Designing a minibinder against a HicB-like antitoxin

The target is the HicB-like antitoxin of toxin-antitoxin system domain-containing protein from Veillonellaceae.

Target sequence: MQERGEMMTYFYPAIFKHDAEKKIFTAVFPDLPGCQAQGRSMDEAAKKARDAMAASLLEMEEKEISIPLPSDERLLQHRLRHAKVCVMLVDMNSYRAFRAYKVKHAESKSAEWAASARKSRKSSFLSRVFGLR

Starting minibinder sequence: SLSESERELAEENLEDLKFFAAFLKEKKSPRLERKVKSMIEKKKEDPRALLNADEFIRKILPEVSKEMAERAAAESN

The two are predicted to dock like this:
């Protein structure tokens, strides 16, 4: 059920680390291969981590790959004293619909800013998440 | 107060909240739409409160899915 669950609500622990020298926060999902994010603050890293988690899960669903079971947050936190372990939540059905809505309406406004918008990372991620280019 | 990166994040989050409210209107979810609009007004007074507004959106999304499922079930009766 939760492996390809009809509820489509997923919870996965993410490991957050702060590199004070580089002034960045990184998030890594031990159960989701290649799924990671970083930001200039904990809030930014968490937001990007939820987006990365959603994109990873969408790809697994599209390729019919078995979705891994989440690791135990408490065991991870116990082993990783110098990191913060947080459980990230994504509801895939409503997330997919909301992101598609946002892209559709943001792009109509972004036509006026085409030059600067072309360098954003939205093209690759948004195309995969929302089926847009 | 807010750094440049924090200001950018707050601005992005505010825009996300506005899009989310419009999305909820399109989905005919007036209770959830009002909840989001009320939060937008509250958070606009404190830009630092906008830094984690994405988390609020993520907490509301399951309620949207539940409402959609309940509507579908009612139509099956």
């Amino acid at each position: 059920m939760q492996e390809r669950g009809e509820m489509m609500t997923y919870f996965y622990p993410a490991i957050f680390k702060h590199d004070a020298e580089k002034k960045i926060f990184t998030a890594v999902f031990p159960d989701l291969p290649g799924c990671q994010a970083q930001g200039r603050s904990m809030d930014e890293a968490a937001k990007k981590a939820r987006d990365a988690m959603a994109a990873s899960l969408l790809e697994m669903e599209e390729k019919e790959i078995s979705i891994p079971l989440p690791s135990d947050e408490r065991l991870l936190q116990h082993r990783l004293r110098h990191a913060k372990v947080c459980v990230m939540l994504v509801d895939m059905n409503s997330y997919r619909a909301f992101r598609a809505y946002k892209v559709k309406h943001a792009e109509s406004k972004s036509a006026e800013w085409a030059a600067s918008a072309r360098k954003s990372r939205k093209s690759s991620f948004l195309s995969r998440v929302f089926g847009l280019r | 107060s807010l750094s440049e990166s924090e200001r950018e994040l707050a601005e992005e989050n505010l825009e996300d909240l506005k899009f989310f409210a419009a999305f909820l209107k399109e989905k005919k979810s007036p209770r959830l739409e009002r909840k989001v609009k009320s939060m937008i007004e509250k958070k606009k007074e404190d830009p630092r409160a906008l830094l984690n507004a994405d988390e609020f959106i993520r907490k509301i999304l399951p309620e949207v899915s539940k409402e959609m499922a309940e509507r579908a079930a009612a139509e099956s009766n």

Every structure described here, and every gain, loss or lack of change in binding, is a computed estimate rather than a measurement.

The first mutant carries Arg58→His in the binder's third helix, where arginine lies against the target's Arg50. The mutation is predicted to diminish binding relative to the starting design. No reliable bound arrangement emerges, so the histidine's contacts are unknown and offer no explanation.

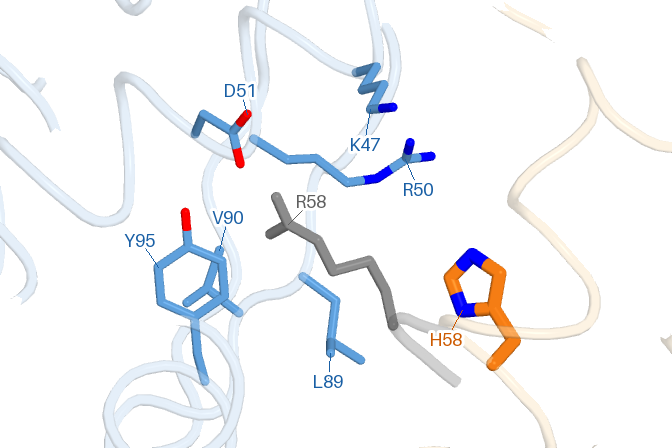
Arg58→His is overlaid on the earlier pose near target Arg50, Val90 and Tyr95, with the old side chain in gray, the new one in orange and target residues in blue. The close-ups each come from a single predicted structure, whose polar contacts are dashed; only those that persist from model to model count as bonds in the text.

The next mutant pairs Leu9→Lys in the first helix with Asn52→Ser in the third. Leu9 rests on the target's Asp43 and Glu44, while Asn52 only grazes Asp43. Together the mutations are predicted to destabilize the complex, and the binder's placement becomes uncertain. Lysine might seem suited to acidic neighbors, but leucine's packing may matter more, although the effects of the two changes cannot be separated.

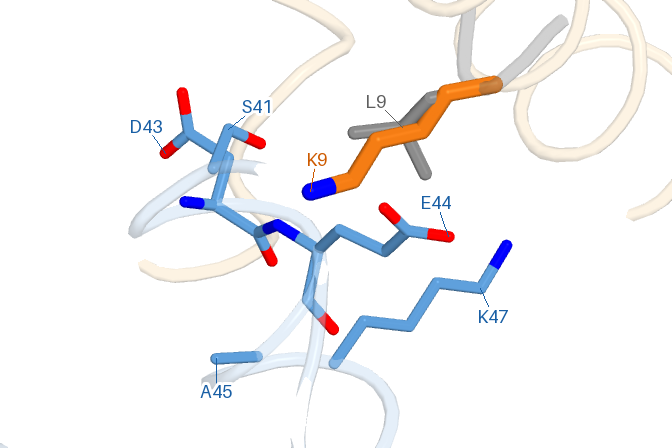
Leu9→Lys is superimposed on the earlier pose beside target Asp43, Glu44 and Lys47.

Arg58→Asn puts a short, neutral amide in place of the binder arginine that meets target Arg50. This is predicted to diminish binding. The mutant has no dependable docking geometry, so the idea that asparagine is too short to maintain the contact remains a guess.

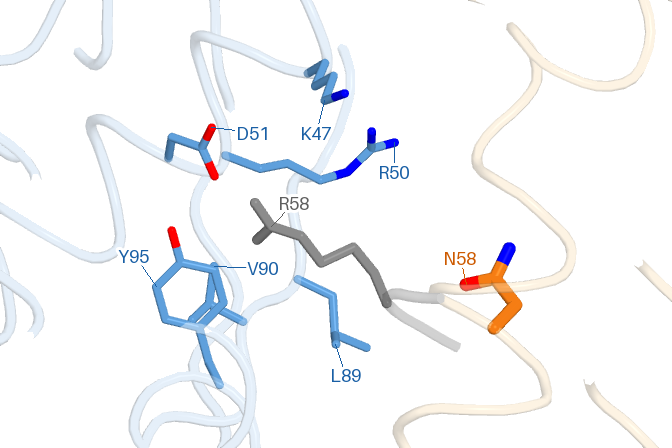
Arg58→Asn is laid onto the earlier pose near target Arg50, Val90 and Tyr95.

Leu9→Ala trims the binder side chain lying against target Asp43 and Glu44 down to a methyl group. The prediction is a destabilized complex, with no clear position for the binder. Both mutants lacking this leucine fare worse, which suggests that its nonpolar bulk is useful. Even charged residues have carbon atoms against which a leucine can pack.

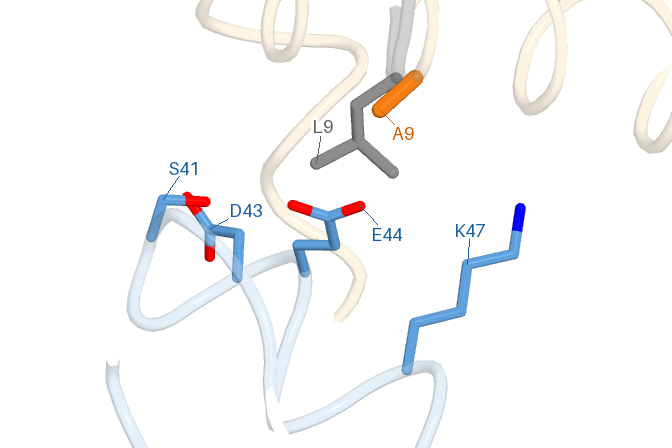
Leu9→Ala appears on the earlier pose with target Ser41, Asp43, Glu44 and Lys47.

Further along the binder's first helix, Phe23→Asp replaces a ring that contacts the target's Ala97, Phe98 and Tyr101. Binding is predicted to diminish, and the new contacts cannot be assigned with confidence. A small carboxylate is probably a poor match for this largely nonpolar patch, since it covers less surface and is costly to remove from water.

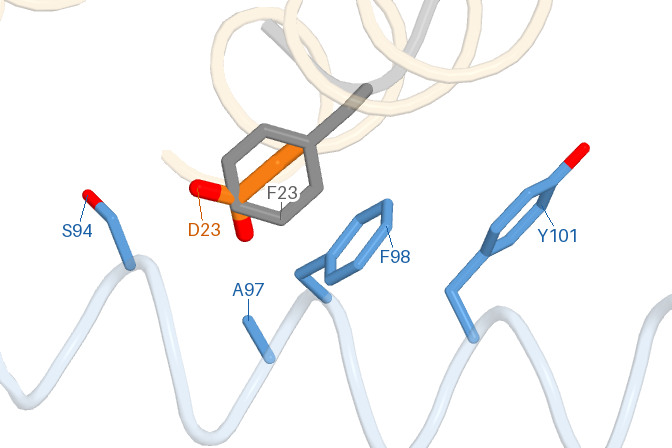
Phe23→Asp is shown with target Ser94, Ala97, Phe98 and Tyr101.

One helical turn away, binder Phe20 leans on target Phe98, and Phe20→Gln exchanges its ring for a polar amide. The exchange is predicted to destabilize the complex. No trustworthy bound structure results, but the loss of packing between aromatic rings is a plausible cause.

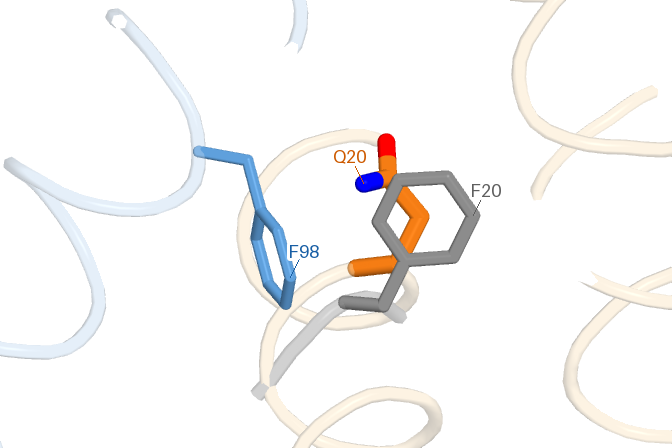
Phe20→Gln is overlaid on the earlier pose next to target Phe98.

Ala22→Glu and Leu61→Glu add negative charges to the binder's first and third helices. Ala22 touches target Tyr101, while Leu61 sits against target Ser94 and hydrogen bonds to it through the backbone. This double mutant is predicted to diminish binding, so the starting design is still the running best. The binding mode is unresolved. Either glutamate could be putting charge where nonpolar packing is preferred.

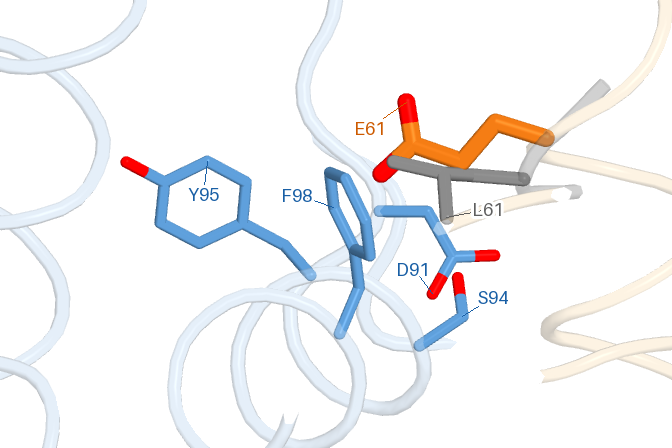
Leu61→Glu is superimposed on the earlier pose among target Asp91, Ser94, Tyr95 and Phe98.

Arg58→Gln replaces the binder arginine beside target Arg50 with an amide one carbon longer than asparagine. It is predicted to stabilize the complex greatly, and this mutant becomes the running best. Gln58 keeps the contact with Arg50, and binder Ser65 gains a hydrogen bond to the backbone of target Ser94. Glutamine may relieve repulsion between the arginines while preserving their packing. Charge cannot be the whole explanation, because asparagine and the usually neutral histidine do not help the starting design, so reach and shape probably count too.

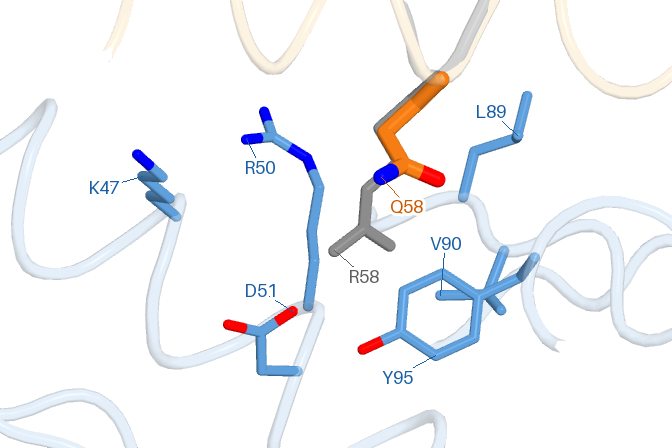
Arg58→Gln is shown near target Lys47, Arg50, Val90 and Tyr95.

With Gln58 carried forward, Lys43→Ser changes a residue in the binder's second helix that has no lasting contact with the target. Predicted binding stays about the same, and the mutation is not kept. Serine makes no persistent contact either, as fits a position outside the interface.

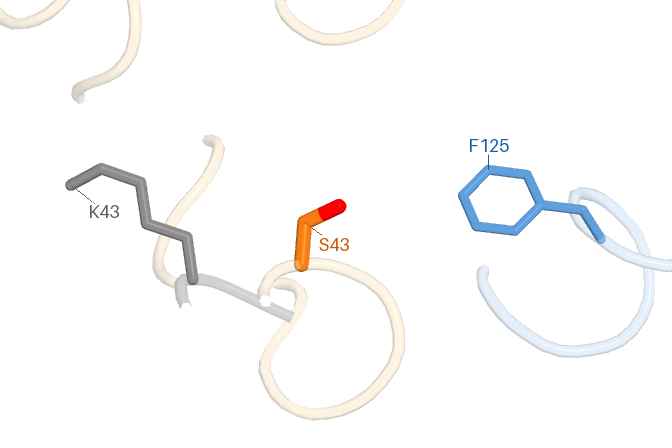
The binder's Lys43→Ser is shown with target Phe125.

Glu8→Arg reverses the charge of a residue in the binder's first helix that forms a salt bridge with target Arg40. The reversal is predicted to diminish binding sharply. Arg8 finds no stable partner. Although binder Leu9 picks up a contact with target Lys47, the binder loses the salt bridge from Glu12 to that lysine, along with Val64's packing against target Ser94 and Ser65's hydrogen bond to the Ser94 backbone. Turning attraction into repulsion may shift the binder enough to loosen distant contacts.

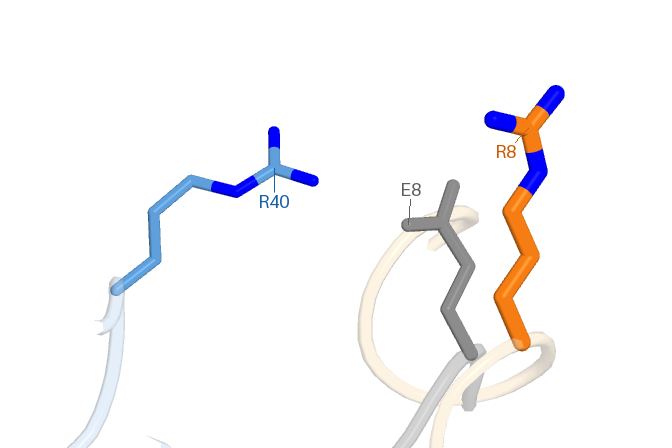
Glu8→Arg is drawn beside target Arg40.

Asp16→Trp places a large aromatic group in the binder's first helix, where aspartate forms salt bridges with target Lys47 and Lys102. The complex is predicted to be strongly destabilized, and no convincing bound arrangement is found. Tryptophan cannot balance the lysines' charge, and its bulk may also be hard to accommodate between them.

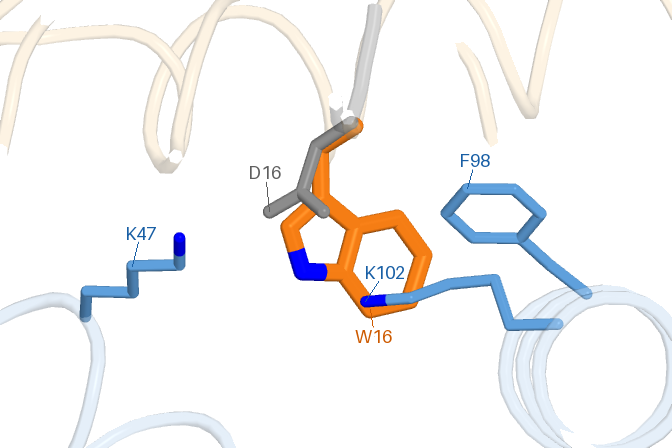
Asp16→Trp is laid onto the earlier pose with target Lys47, Phe98 and Lys102.

Phe23→Leu keeps a hydrophobic side chain where the binder meets target Ala97, Phe98 and Tyr101. It is predicted to diminish binding greatly. Leucine still reaches Ala97 and Tyr101 but misses Phe98. Binder Phe20 also loses Phe98, binder Phe19 parts from target His105, and the backbone hydrogen bond from binder Leu61 to target Ser94 disappears. The broad, flat ring seems to help seat the surrounding interface in a way that a branched side chain cannot.

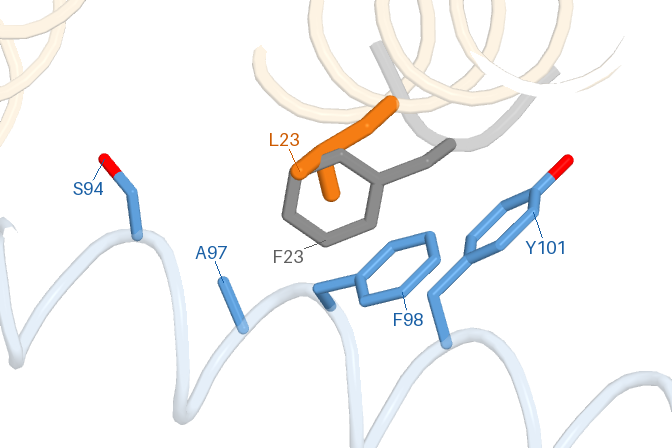
Phe23→Leu appears alongside target Ser94, Ala97, Phe98 and Tyr101.

Phe23→Met offers the same target patch a flexible, unbranched side chain in place of the ring. This mutation is predicted to destabilize the complex severely, leaving the binder without a well-defined placement. With aspartate, leucine and methionine all falling short, the position appears to need phenylalanine's shape as well as its nonpolar character.

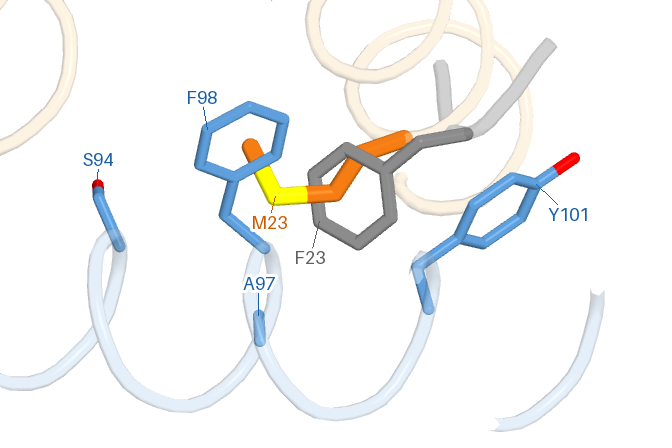
Phe23→Met is drawn with target Ser94, Ala97, Phe98 and Tyr101.

Met39→Lys introduces a charge in the binder's second helix, at a residue with no sustained target contact. Binding is predicted to diminish by a large margin. The lysine does not engage the target either, and binder Val64 loses its contact with target Ser94. The contacts alone hardly explain so large an effect. Methionine may help pack the binder's own helices together, a role that would suit lysine poorly.

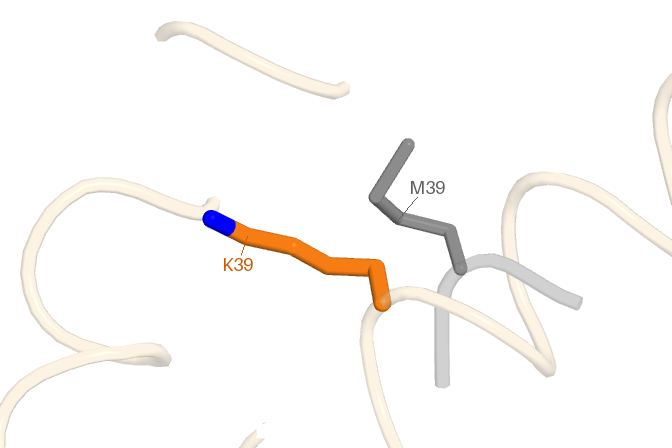
Met39→Lys is shown with no target residue near enough to be drawn.

Another mutant combines Glu12→Arg in the binder's first helix with Glu55→His in its third. Glu12 forms a salt bridge with target Lys47, whereas Glu55 just brushes target Arg50. The pair is predicted to destabilize the complex greatly, and the resulting geometry is too uncertain to interpret. Repulsion between Arg12 and Lys47 is a likely contributor, but removing the acid near Arg50 may share the blame.

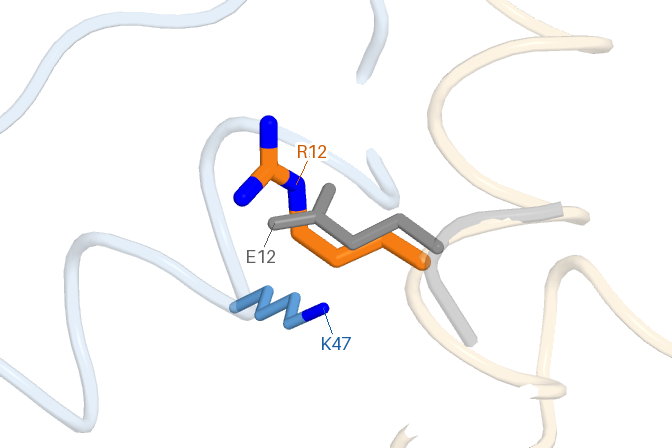
Glu12→Arg is overlaid on the earlier pose beside target Lys47.

Asn13→Glu puts an acid in the binder's first helix where asparagine hydrogen bonds to target Lys47. The change is predicted to diminish binding steeply. No reliable structure shows whether a salt bridge forms. Binder Glu12 and Asp16 already pair with that lysine, so a longer side chain bearing another negative charge may crowd the site and repel its neighbors.

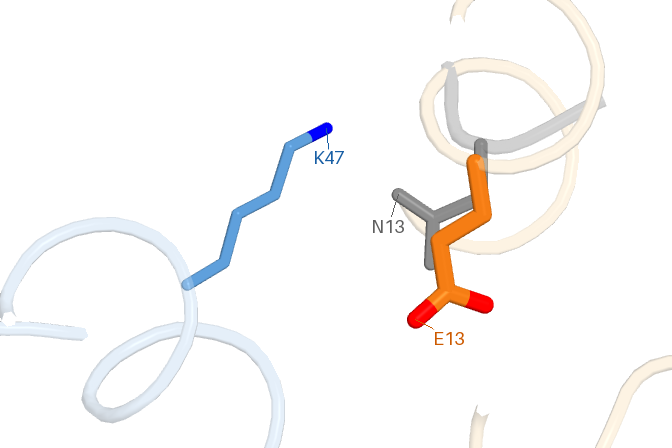
Asn13→Glu is superimposed on the earlier pose near target Lys47.

Ala22→Gly comes together with Lys43→Ser. Binder Ala22 rests against target Tyr101, and binder Lys43 has no regular partner on the target. The combination is predicted to boost binding, and both mutations join Gln58 in the running best. Gly22 only skims Tyr101 and Ser43 remains unengaged, so the contacts do not account for the gain. Because Lys43→Ser alone makes little difference, the glycine probably contributes, by itself or in concert with the serine. Removing a methyl group might give Tyr101 more room.

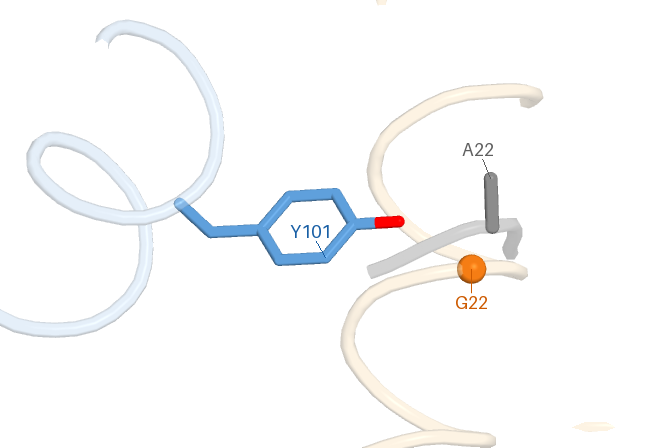
Ala22→Gly is shown next to target Tyr101.

On this background, Gln58→His puts an imidazole ring in place of the binder amide that contacts target Arg50. It is predicted to stabilize the complex, and the mutant becomes the running best. His58 retains Arg50 and also reaches target Val90 and Tyr95, while binder Leu61 gains a contact with Tyr95. The ring plausibly fills this site more completely. Yet histidine is unfavorable in the starting design, and the two histidine mutants differ only at positions 22 and 43, so its value appears to depend on the rest of the binder.

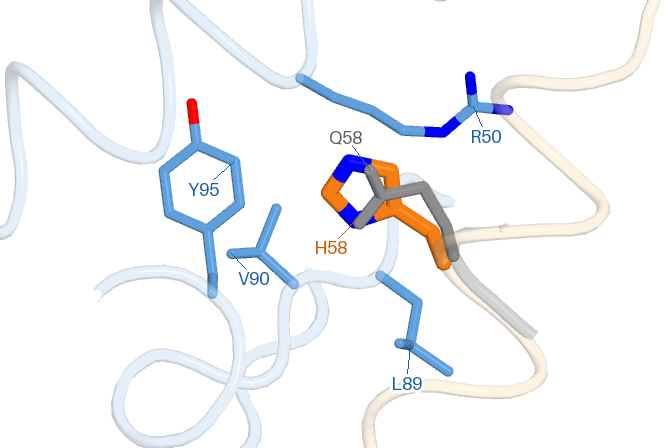
Gln58→His is drawn among target Arg50, Leu89, Val90 and Tyr95.

The best design overall carries Ala22→Gly, Lys43→Ser and Arg58→His relative to the start. Together these are predicted to boost binding greatly, and the interface is modelled with confidence.

Final sequence: SLSESERELAEENLEDLKFFAGFLKEKKSPRLERKVKSMIEKSKEDPRALLNADEFIHKILPEVSKEMAERAAAESN

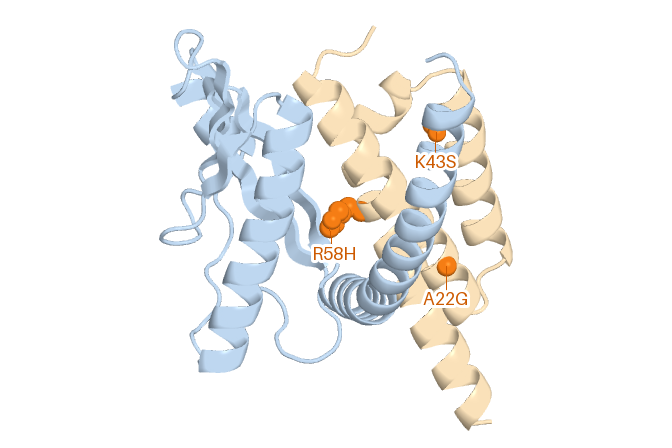
The whole final complex is shown with the target in pale blue, the binder in pale orange and the side chains that differ from the start as orange spheres.

The predictions favor a binder whose first helix meets the target's positive charges with well-placed acids: Glu8 for target Arg40, Glu12 for target Lys47, and Asp16 for target Lys47 and Lys102. Among these acids, they favor a neutral hydrogen-bonding asparagine at position 13 and leucine's bulk at position 9. Further along, the binder's aromatic Phe19, Phe20 and Phe23 cover the target helix around Phe98 and Tyr101, with a very small residue beside them at position 22.

On the binder's third helix, the favored design pairs Asp54 with target Arg50, packs Leu61 and Val64 against target Ser94, and uses Ser65 to hydrogen bond to target Asp91 and Ser94. Position 58 does best with a medium-sized polar side chain, either glutamine or, alongside Gly22 and Ser43, histidine. The predictions argue against reversing or removing the binder's paired acids, adding another acid at position 13, giving up the rings at positions 20 and 23, or putting lysine in place of Met39, even though that residue lies outside the interface.